# Designing a minibinder for an IrrE N-terminal-like domain

The target, from an IrrE N-terminal-like domain-containing protein of Nitrospirota: MGTMLKERKTMLRIPSRVVLPFGYRISVRQLSDAEMDRRDPNADGIWDDENKIIYIRRRLPVTRRRYILAHELGHAWLDWQHRYLDDGKAST

The starting design, a 65-residue minibinder: QELNLYGISKEMARRILADPETRASLKFIAEEVAEAMERSDSRDKKLHRPMARFLEVLEAVEEEQ

This is the structural model for those sequences.
């Protein structure tokens, strides 16, 4: 477990797509400051739950962009979990 | 079928891990979530913990094979 994580720490590229089980596809887009500011001038990351897109401000260090991706994946994960793991156990 | 705390049978977990694209994405997420949790304050840990727990279950199923 720790060895696998250690090996992956050398990956510096931000993926353009992340796939969760059951065909739940997340697009990852890195945006210019202008594009990002049109959406939210105070955000470095945005989760668009309707279209399943994560936006990340491109002009940031790669370590910061990875942190932002992990944060937005947390929101996407909660949506995925609600859709596919709470099978019929909706609260009333 | 045996169910874990997320309602996933061991057979379902095996099916999830058999899809190469899904498996690669989950491996990437496991690495990024573990790193983020080390850096995060308590609010971010609450956001990431469900992901981390799910991935622990999948890893345990994989190791039992």
């Amino acid at each position: 477990m720790g060895t696998m994580l250690k090996e992956r720490k050398t990956m510096l590229r931000i993926p353009s797509r992340v796939v969760l089980p059951f065909g739940y596809r997340i697009s990852v887009r890195q945006l210019s400051d202008a594009e990002m500011d049109r959406r939210d001038p105070n955000a470095d990351g945005i989760w668009d739950d309707e279209n399943k897109i994560i936006y990340i401000r491109r002009r940031l260090p790669v370590t910061r962009r990875r942190y932002i991706l992990a944060h937005e994946l947390g929101h996407a994960w909660l949506d995925w979990q609600h859709r596919y793991l709470d099978d019929g156990k909706a609260s009333t | 079928q045996e169910l874990n705390l997320y309602g996933i049978s061991k057979e379902m977990a095996r099916r999830i891990l058999a899809d190469p694209e899904t498996r690669a994405s989950l491996k990437f997420i496991a690495e990024e979530v573990a790193e983020a949790m080390e850096r995060s304050d308590s609010r971010d840990k609450k956001l990431h913990r469900p992901m981390a727990r799910f991935l622990e279950v999948l890893e345990a199923v994989e190791e039992e094979q």

The site combines an extended stretch of the target, from P15 to F22, with a helical surface running from R66 to L85. Much of it is hydrophobic. Binder helix 1 meets target P21 and F22, while helix 2 crosses target V18 and V19 and forms salt bridges with R17 and R66. Binder helix 3 follows the helical surface, past target Y67, A70 and W77.

All structures and outcomes here come from a prediction model, and real binding may differ. Each step makes one change to the running best, initially the starting design.

1. E63D leaves the ranking about where it was. This position near the end of binder helix 3 has no stable contact with the target as either glutamate or aspartate, so shortening the acid has little to disturb. The binder keeps E63.

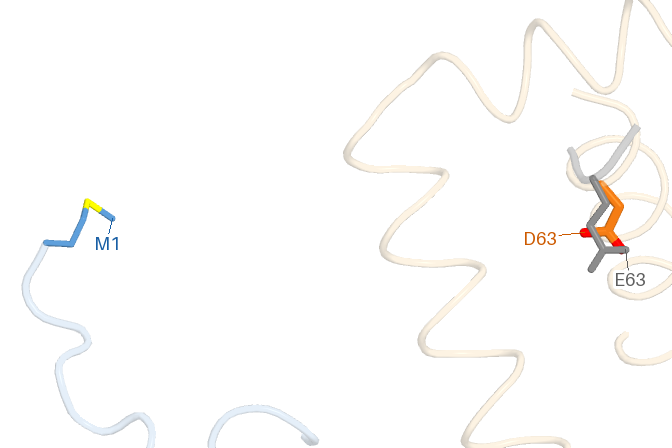
E63D with target M1, showing the old side chain in gray, the new one in orange and the target in blue. Only one of the repeated predictions is pictured each time, with dashes for its possible hydrogen bonds; the discussion ignores those that don't recur across predictions.

2. F54M makes no clear difference to predicted binding. The phenylalanine on helix 3 rests against target W77, W80 and L85, and methionine retains only W77. Meanwhile, binder P50 and L55 pick up target L78 and W77 respectively, which may offset the loss. F54 stays.

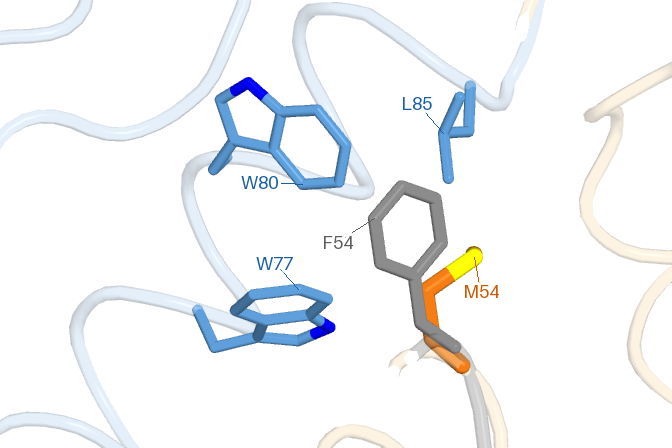
F54M with target W77, W80 and L85.

3. M12L ranks level with the running best. Methionine on helix 1 lies against target F22, and leucine keeps that contact while also reaching A90. Either hydrophobic side chain seems able to cover the ring, and the change is not adopted.

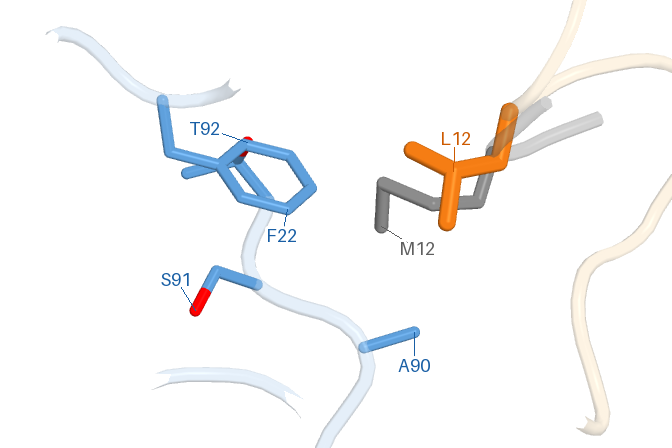
M12L with target F22, A90, S91 and T92.

4. S40A is predicted to improve binding. This binder loop position only grazes target Y67, before and after. The differences lie elsewhere: binder A36 settles against Y67, and binder H48 loses its hydrogen bond to the backbone of target A70. Removing the hydroxyl may let the end of helix 2 fit the tyrosine more closely. The design with A40 becomes the running best.

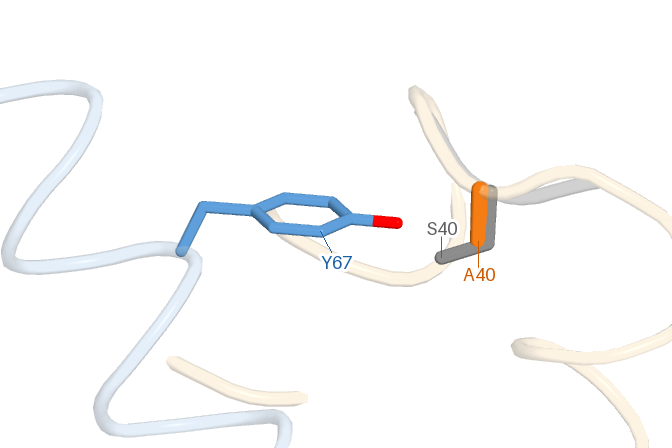
S40A with target Y67.

5. I16D makes the design far less likely to bind, by the model. Isoleucine on helix 1 covers target P21 and F22. With aspartate, the model cannot place the binder reliably, so there are no new contacts to read. A likely cause is the cost of pressing a charge, stripped of its water, onto a nonpolar patch. I16 is retained.

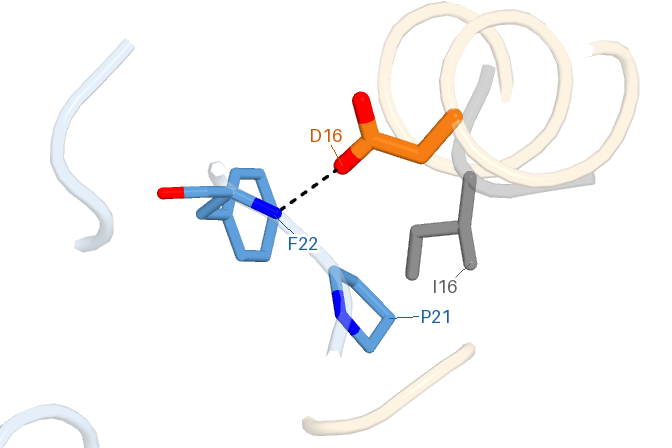
I16D with target P21 and F22.

6. Q1S has little effect on the ranking. Neither glutamine nor serine at the binder's N-terminus holds a contact with the target, and the running best carries on unchanged.

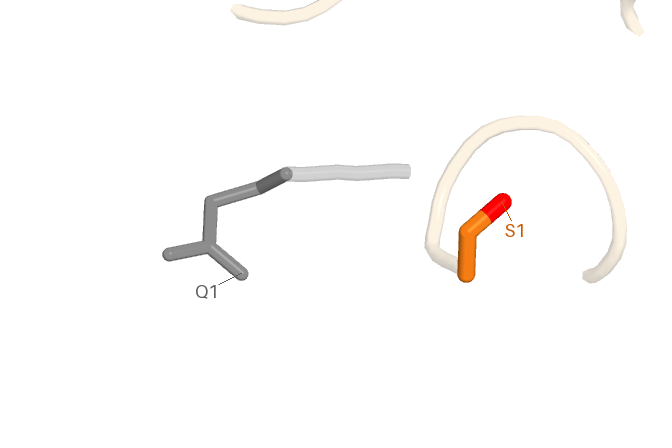
Q1S, with the old binder overlaid on the new pose and no target residue near enough to draw.

7. R39K leaves the design about as likely to bind, by the model. Arginine on helix 2 leans on target Y67, whereas lysine finds no lasting partner. Binder H48 gains a contact with target H71, so either that compensates or the arginine contributes little. R39 remains.

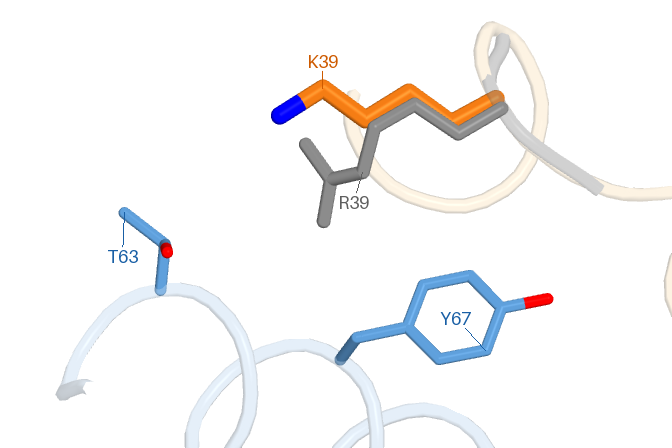
R39K with target T63 and Y67.

8. F28I is predicted to impair binding. The phenylalanine on helix 2 spans target P15 and L69, linking the two parts of the site. Isoleucine merely brushes P15, and binder A36 loses its contact with target Y67. The shorter, branched side chain probably lacks the reach needed here, despite being hydrophobic. The change is dropped.

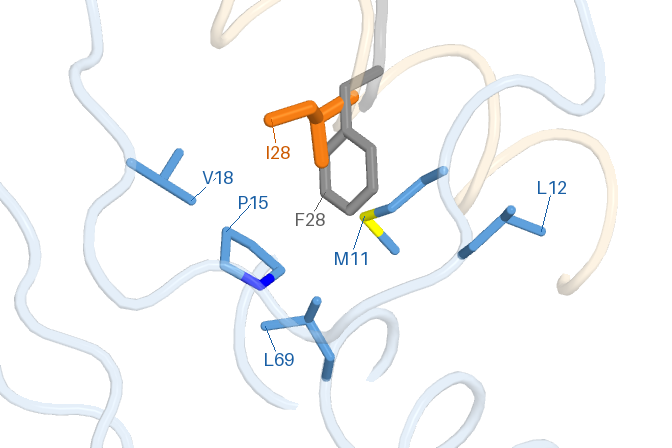
F28I with target M11, L12, P15, V18 and L69.

9. E32L is predicted to stabilize the complex. Glutamate on helix 2 forms a salt bridge with target R66. Leucine gives that up and nestles among R66, L69 and A70. Exposed salt bridges often yield little because water competes for both charges, so covering nonpolar surface is plausibly the better trade. L32 joins A40 in the running best.

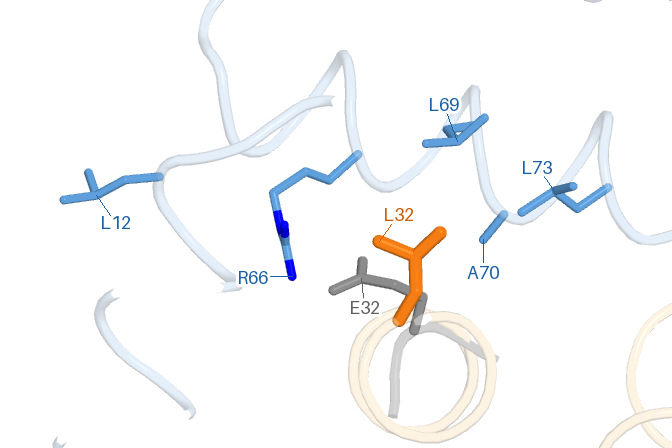
E32L with target L12, R66, L69, A70 and L73.

10. L32F ranks much lower. Phenylalanine meets the same target residues as leucine, R66, L69 and A70, and binder H48 even regains its hydrogen bond to the A70 backbone. The contacts alone do not explain the drop. One possibility is that the rigid ring is too bulky for a space that suits leucine. L32 stays.

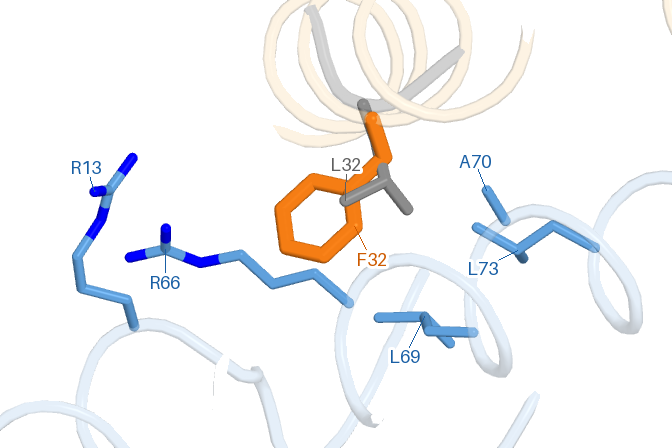
L32F with target R13, R66, L69, A70 and L73.

11. I8Q neither improves nor impairs predicted binding appreciably. Both side chains touch target L85 from the loop before binder helix 1. Tolerance of a polar amide suggests that this contact depends little on hydrophobic burial. The binder keeps I8.

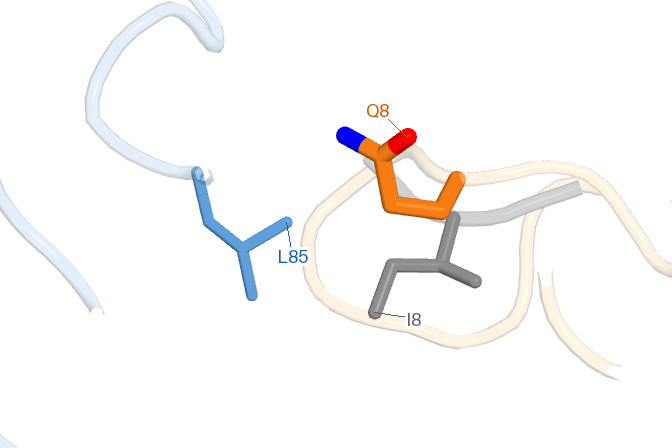
I8Q with target L85.

12. F28E ranks about the same as the running best. Glutamate keeps the contact with target P15, loses L69 and forms a salt bridge with R13. Binder I29 gains target L73, while binder S25 and L32 lose V18 and A70 respectively. The new charge pair may make up for the missing ring, something isoleucine cannot offer in step 8. F28 is retained.

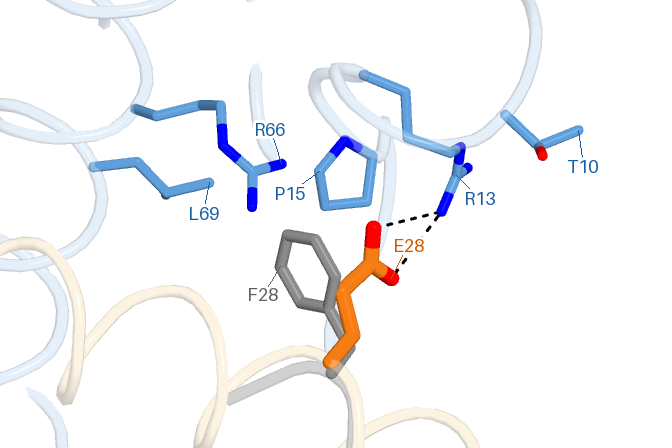
F28E with target T10, R13, P15, R66 and L69.

13. H48F makes the design far more likely to bind, by the model. In the running best, this histidine on helix 3 contacts only target A70, without its original hydrogen bond. Phenylalanine reaches Y67, A70 and H71, and binder M51 gains target G74. A nonpolar ring probably fills this surface better, with no nitrogens in need of hydrogen bond partners. F48 is carried forward with L32 and A40.

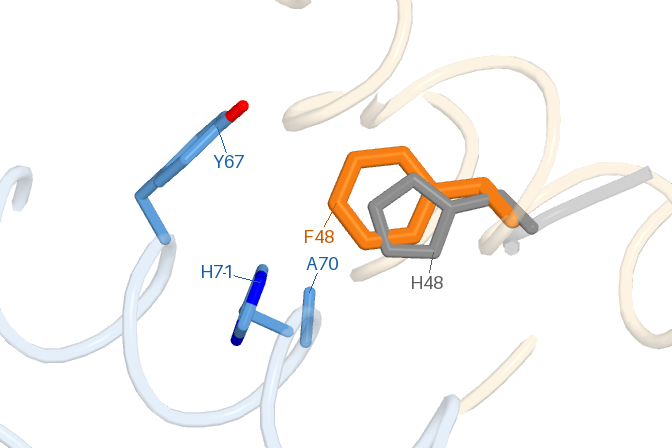
H48F with target Y67, A70 and H71.

14. K10R leaves the predicted stability of the complex essentially unchanged. The swap preserves a positive charge on helix 1, where neither side chain engages the target steadily. K10 stays.

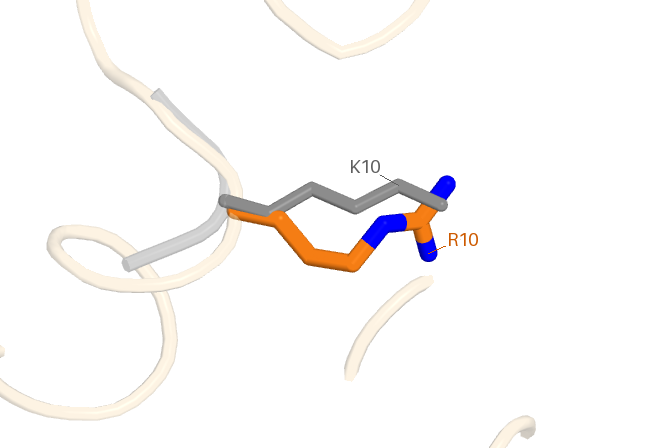
K10R, with no target residue close enough to show.

15. Y6F does not noticeably shift the ranking. In the running best, this binder loop residue only skims target L85, and phenylalanine does the same. The hydroxyl appears to matter little, and the change is not kept.

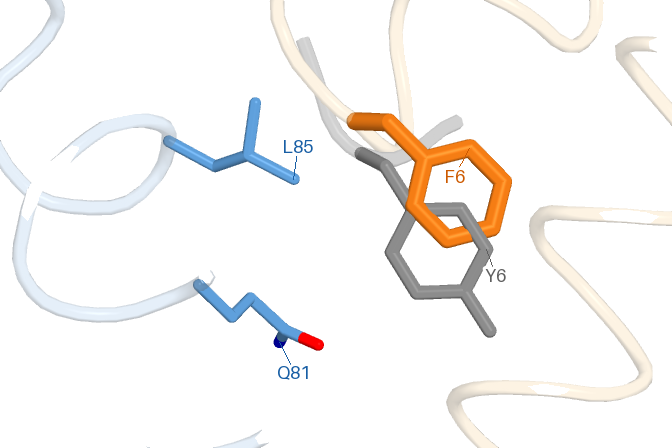
Y6F with target Q81 and L85.

16. I8L is predicted to bind about as well as the running best. The loop isoleucine has only a glancing contact with target L85 by now, and leucine has no persistent one. As in step 11, the position looks peripheral. I8 remains.

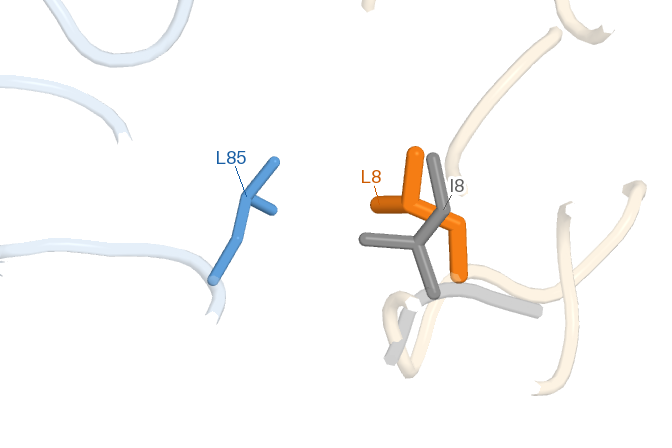
I8L with target L85.

The best design overall comes from step 13 and carries E32L, S40A and H48F. It ranks far higher than the start, and the model is confident in its interface.

Its sequence: QELNLYGISKEMARRILADPETRASLKFIAELVAEAMERADSRDKKLFRPMARFLEVLEAVEEEQ

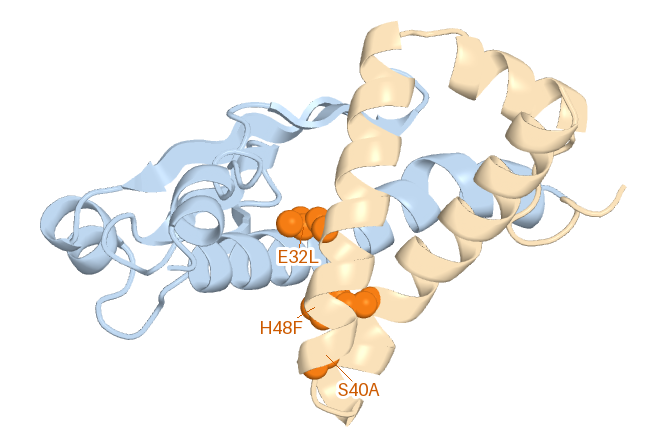
The final complex, with the target in pale blue, the binder in pale orange and side chains that differ from the start as orange spheres.

For this target, the predictions favor hydrophobic side chains fitted to the patch from R66 to H71. That means leucine at binder position 32, against target R66, L69 and A70, and phenylalanine at 48, against Y67, A70 and H71. Alanine is preferred to serine at binder position 40, perhaps for its effect on its neighbors. Over target P21 and F22, binder position 16 appears to need a nonpolar residue such as isoleucine. Position 28 accepts either phenylalanine spanning target P15 and L69 or glutamate pairing with R13.

The rest of the modelled interface includes binder L26, M51, F54 and L55 around target W77, a hydrogen bond from binder S25 to the backbone of target V19, and salt bridges from binder E21 and E35 to target R17 and R66. Of these binder positions, only 54 is varied here, and it tolerates methionine. The changes tried at 1, 6, 8, 10, 12, 39 and 63 also make little difference. What the predictions disfavor in the binder is isoleucine at 28 and, much more strongly, aspartate at 16 or phenylalanine at 32.